The target was an HD-GYP domain-containing protein from Phycisphaerales.

Target sequence: MTPDIVEALVRTIALKDQSTAAHTWRVVLYTRALAESLGVEKDVIARLSVAAALHDVGKIDIPDEILRKPGKLTDEEFGVIKSHTTLGHERLVRMGEDDPILLNLVRWHHERIDGKGYPDGLAGDRIPLGPRLFSVIDSFDAMTSVRPYRTAVGAEAARRAIEELRAGAGSRYSPDAVEIFASLFESGGLDWVLHYFNDEVPVPDIKSVTGSEQMERLRG

Starting minibinder: MTKEEREKYLKKFTHAMEQLIDAIKDNKELLDFAEEHIFEVLEKRGEKKTLKYFKKLFKKVRQ

Every structure and every effect on binding described here was computed from a model of the interface, and none was measured.

## Round 1: Phe13

Mutating the binder's phenylalanine 13 to valine probably impaired binding, according to the prediction. Phe13, in helix 1, had rested against the target's Asp4, and the variant could not be placed reliably on the target. Valine may have been too short to replace the ring. The starting design remained the template, the best design so far and the basis for the next mutation.

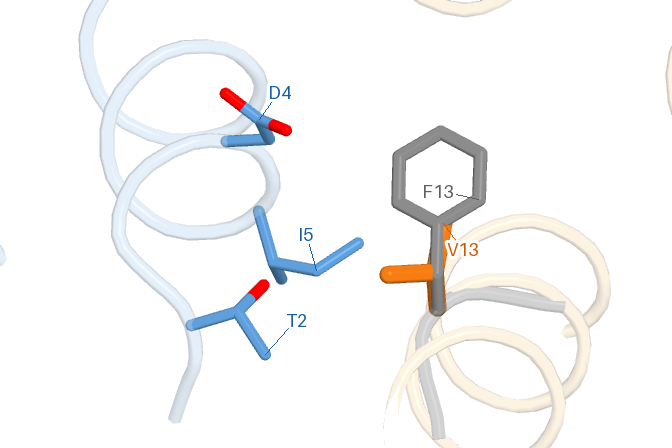
Phenylalanine 13 (gray) to valine (orange), with target residues Thr2, Asp4 and Ile5 (blue). Only one of the repeated predictions is pictured each time, with dashes for its possible hydrogen bonds; the text goes by what most predictions agree on, which may be fewer bonds.

## Round 2: Phe33

Phenylalanine 33 to tryptophan, applied to helix 2, yielded a binder predicted to be about equivalent to the template. The larger ring kept the target's Arg11 and Leu15 as partners and exchanged Thr12 for Ala8. Elsewhere, binder Leu20 gained contact with target Ile60, while binder His37 lost its hydrogen bond to the backbone of target Asp4. These changes may have cancelled out, and the mutation was not kept.

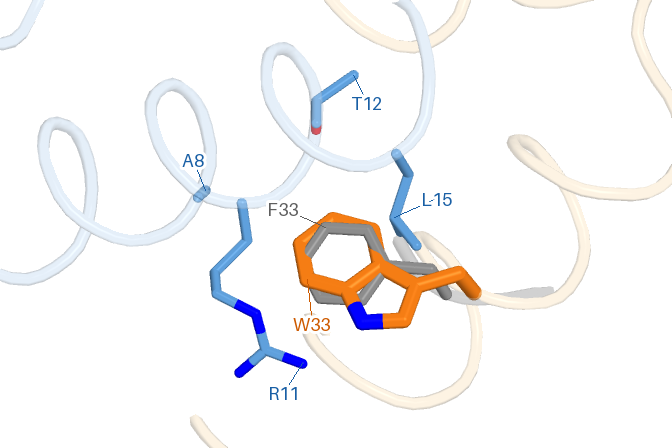
Phenylalanine 33 to tryptophan, with the target's Ala8, Arg11, Thr12 and Leu15.

## Round 3: Ala16

Consider alanine 16 to tryptophan, which tended to worsen predicted binding. In helix 1, the alanine's methyl group had nestled against the target's Ile5 and Met95. Tryptophan left the binder's placement uncertain, perhaps because its bulk held the helix away. Ala16 stayed.

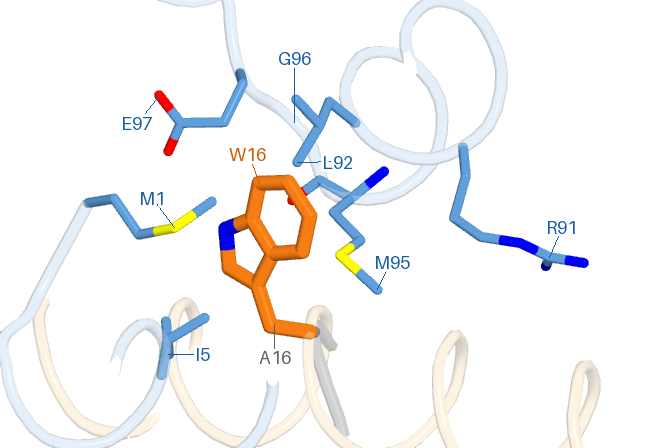
Alanine 16 to tryptophan, overlaid on the earlier pose near the target's Ile5, Met95 and Glu97.

## Round 4: Ala23

Alanine 23 to valine probably weakened binding, as modelled. This helix 1 alanine had only grazed the target's Ile60, Asp61 and Arg91, and no dependable complex emerged with valine. A side chain that branches next to the backbone needs more room and suits a helix less well, either of which could have mattered. The template was unchanged.

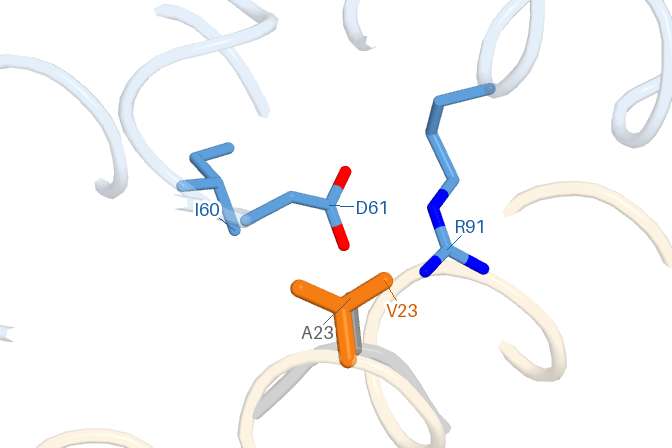
Alanine 23 to valine, overlaid on the earlier pose beside the target's Ile60, Asp61 and Arg91.

## Round 5: Gln19

Glutamine 19 to glutamate, applied to helix 1, yielded a much tighter binder in the prediction. Gln19 had hydrogen-bonded to the target's Arg91 and lain against its Arg94 and Met95. Glutamate preserved that packing and the backbone hydrogen bond to Arg91, and formed salt bridges with both arginines. The likely benefit was a complementary charge with almost no change in shape. This variant became the template.

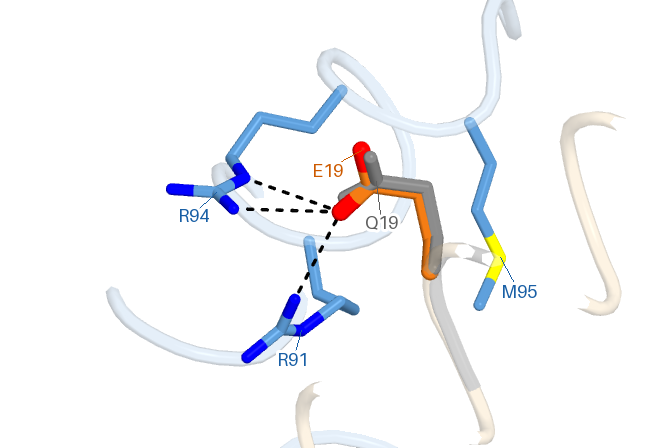
Glutamine 19 to glutamate, with the target's Arg91, Arg94 and Met95.

## Round 6: Ala23

Consider alanine 23 to glutamate, which sharply worsened computed binding. Alanine had sat at the edge of contact with the target's Ile60, Asp61 and Arg91, whereas the variant found no well-defined placement. Repulsion from Asp61 was possible, but neutral valine had also fared poorly, suggesting crowding as a shared cause. The mutation was dropped.

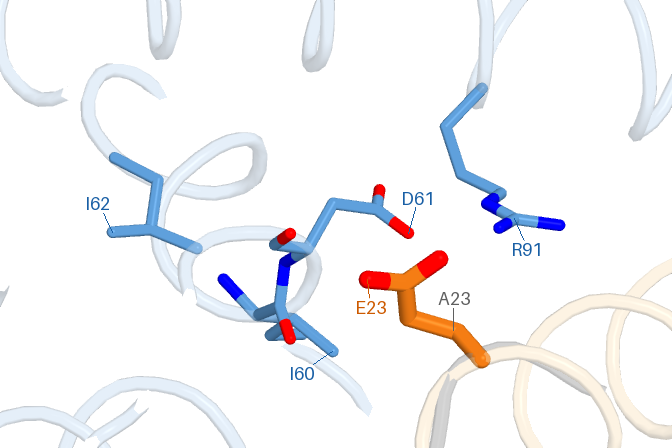
Alanine 23 to glutamate, overlaid on the earlier pose near the target's Ile60, Asp61 and Arg91.

## Round 7: Arg45

Arginine 45 to alanine probably impaired binding severely, judging by the prediction. From helix 2, Arg45 had formed a salt bridge with the target's Asp4. Alanine, short and uncharged, made no consistent contact with the target, so the lost charge pair was the likely cause. The template kept Arg45.

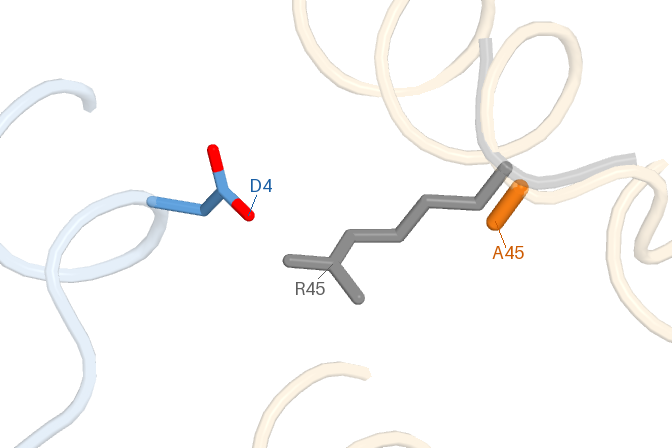
Arginine 45 to alanine, with the target's Asp4.

## Round 8: Leu30

Leucine 30 to tyrosine, introduced into helix 2, yielded a binder expected to hold the target more tightly. Leucine had packed against the target's Thr12, Leu15 and Lys16. Tyrosine gave up Thr12 but reached target Asp64, hydrogen-bonding to it and to Arg68. These bonds apparently outweighed two further losses: the hydrogen bond from binder Asn27 to target Asp64, and the contact of binder Phe33 with target Thr12. Tyr30 joined Glu19 in the template.

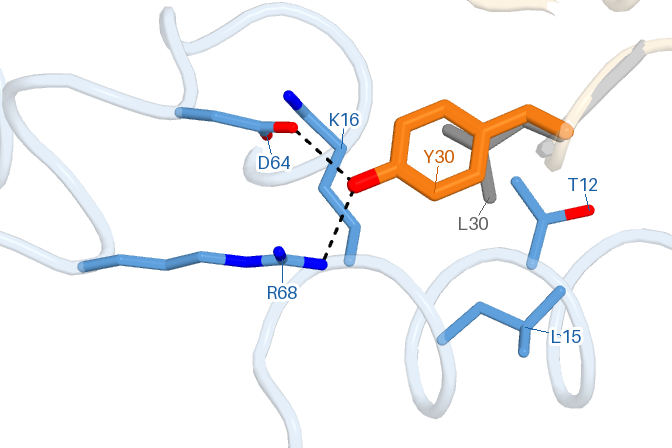
Leucine 30 to tyrosine, with the target's Thr12, Leu15, Lys16, Asp64 and Arg68.

## Round 9: Ala23

Consider alanine 23 to isoleucine, which greatly reduced predicted binding. Isoleucine pressed against the target's Ile60, Asp61 and Arg91, which alanine had merely brushed, but binder Glu19 lost its backbone hydrogen bond to that arginine. As with valine and glutamate, space seemed to be the problem, and the extra contact may have disturbed a neighbouring interaction. Ala23 was retained.

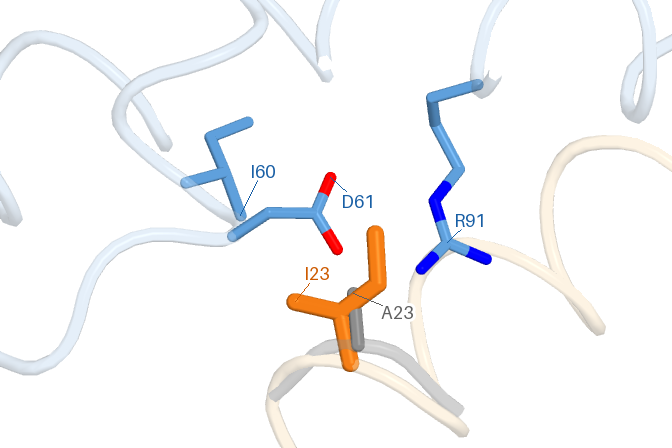
Alanine 23 to isoleucine, with the target's Ile60, Asp61 and Arg91.

## Round 10: Ala16

Alanine 16 to methionine probably caused a large loss of binding, as computed. Methionine kept the contacts with the target's Ile5 and Met95 and added Met1 and Glu97. Binder Lys12 also gained a salt bridge to target Glu97, but binder Phe13 lost contact with target Asp4. The contacts alone did not explain so large a drop, though the tryptophan result also hinted that bulk here unseated helix 1. The template stood.

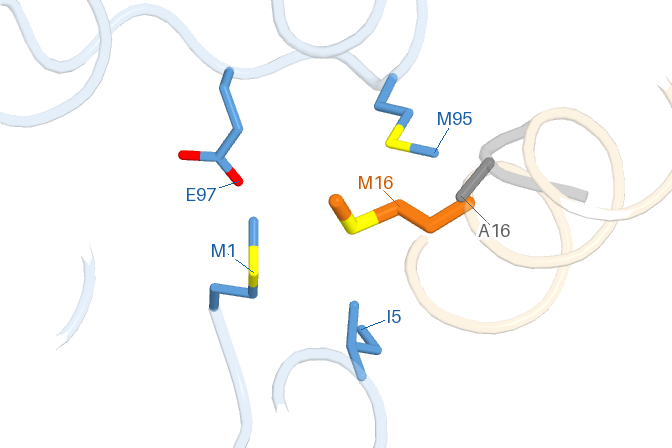
Alanine 16 to methionine, with the target's Met1, Ile5, Met95 and Glu97.

## Round 11: Met17

Methionine 17 to threonine, applied to helix 1, yielded a far looser binder in the model. Met17 had lain against the target's Ile5 and Ala8, and the variant had no trustworthy bound arrangement. Short, polar threonine presumably could not cover this hydrophobic patch. Met17 stayed.

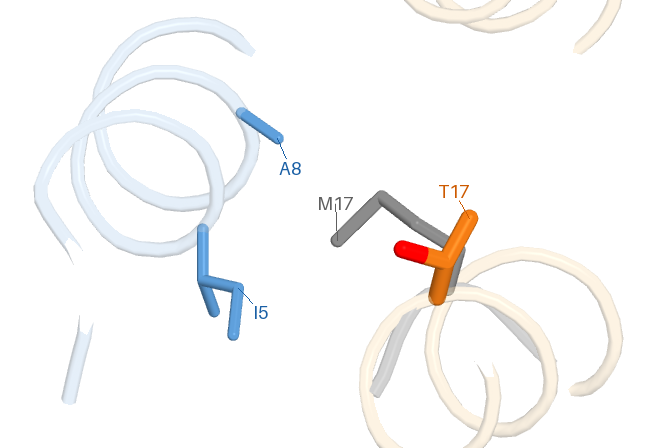
Methionine 17 to threonine, overlaid on the earlier pose beside the target's Ile5 and Ala8.

## Round 12: Arg45

Consider arginine 45 to asparagine, which tended to weaken modelled binding. The salt bridge to the target's Asp4 gave way to a glancing contact, and binder Phe33 traded target Ala8 for Thr12. Together with the alanine result, this suggested that the position needed reach and positive charge, and that polarity alone was insufficient. The mutation was set aside.

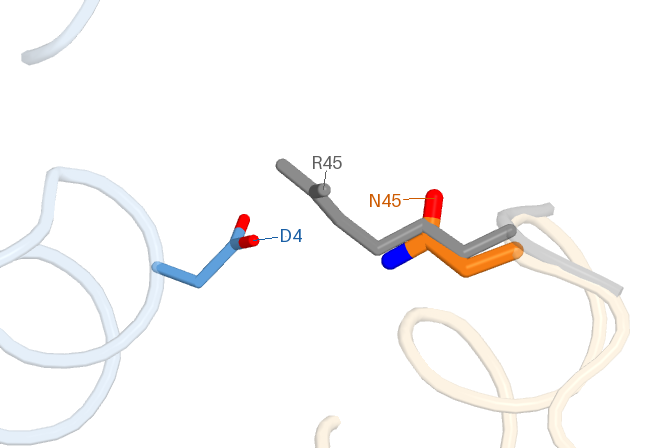
Arginine 45 to asparagine, with the target's Asp4.

## Round 13: Met17

Methionine 17 to tryptophan probably impaired binding, and the predicted loss was large. Methionine had covered the target's Ile5 and Ala8, but with tryptophan the complex could not be modelled with confidence. Since both a smaller and a larger residue had fared badly, the site seemed to suit methionine's slim, flexible chain. The template did not change.

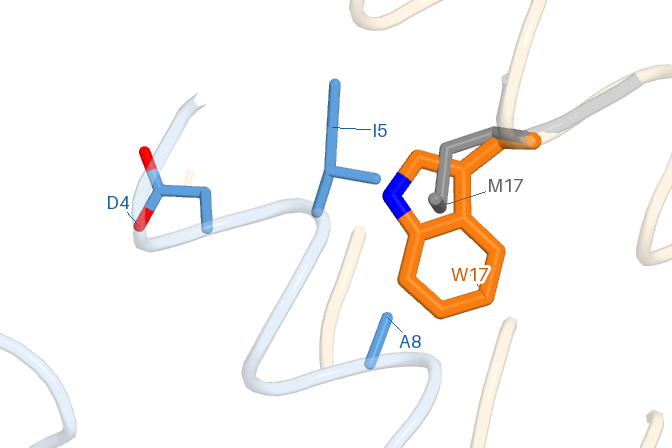
Methionine 17 to tryptophan, overlaid on the earlier pose near the target's Asp4, Ile5 and Ala8.

## Round 14: Tyr30

Tyrosine 30 to phenylalanine, applied to the template, yielded a binder predicted to be much weaker. The mutation removed only the hydroxyl group, which had allowed hydrogen bonds to the target's Asp64 and Arg68, yet the binder's position became uncertain. This implied that tyrosine's advantage over leucine lay in its polar tip. Tyr30 was kept.

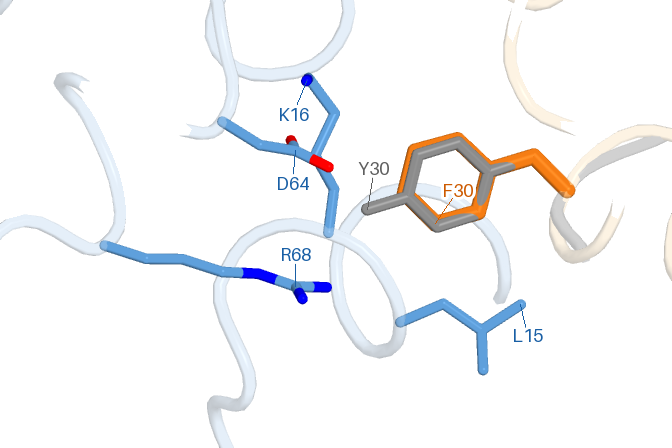
Tyrosine 30 to phenylalanine, overlaid on the earlier pose with the target's Leu15, Lys16, Asp64 and Arg68.

## Round 15: His37

Consider histidine 37 to tyrosine, which greatly improved predicted binding. His37, in helix 2, had hydrogen-bonded to the backbone of the target's Asp4 and rested against its Glu7 and Ala8. Tyrosine preserved all of this and also packed against Asp4, while binder Phe33 exchanged target Ala8 for Thr12. The larger ring plausibly covered the target helix more fully while still donating a hydrogen bond. The mutation was carried forward.

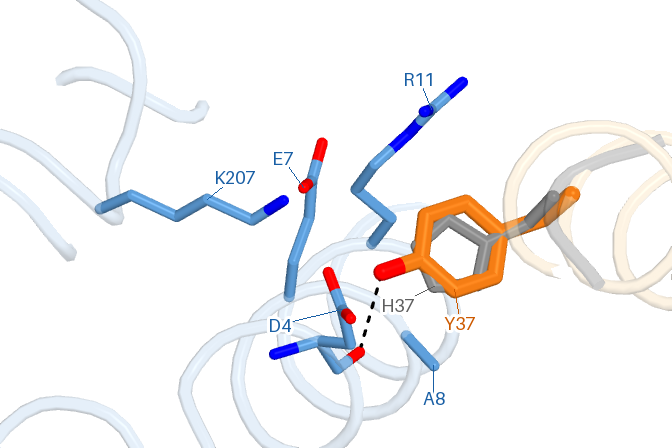
Histidine 37 to tyrosine, with target residues including Asp4, Glu7 and Ala8.

## The resulting design

The best design combined Glu19, Tyr30 and Tyr37. It had a confidently modelled interface and was predicted to bind far better than the starting minibinder.

Final sequence: MTKEEREKYLKKFTHAMEELIDAIKDNKEYLDFAEEYIFEVLEKRGEKKTLKYFKKLFKKVRQ

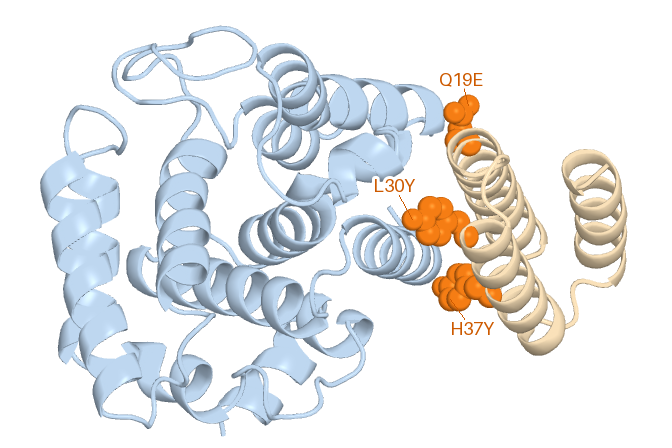
The whole final complex, with the target pale blue, the binder pale orange and the mutated side chains as orange spheres.

On binder helix 1, the predictions favored acidic residues facing the target's arginines: Glu19 paired with Arg91 and Arg94, and Asp22 with Arg91. They also favored a small Ala16 and a flexible, hydrophobic Met17 against target Ile5, and an aromatic Phe13 against target Asp4.

On helix 2, they favored tyrosines that both packed and hydrogen-bonded, with Tyr30 reaching target Asp64 and Arg68, and Tyr37 lying over target Asp4. The same aspartate called for a long, positive side chain at binder position 45, while position 33 accepted either phenylalanine or tryptophan.

The predictions argued against enlarging the binder's Ala16 or Ala23, shrinking Phe13, replacing Met17 with a short polar or bulky residue, removing the Tyr30 hydroxyl, or giving up the Arg45 salt bridge.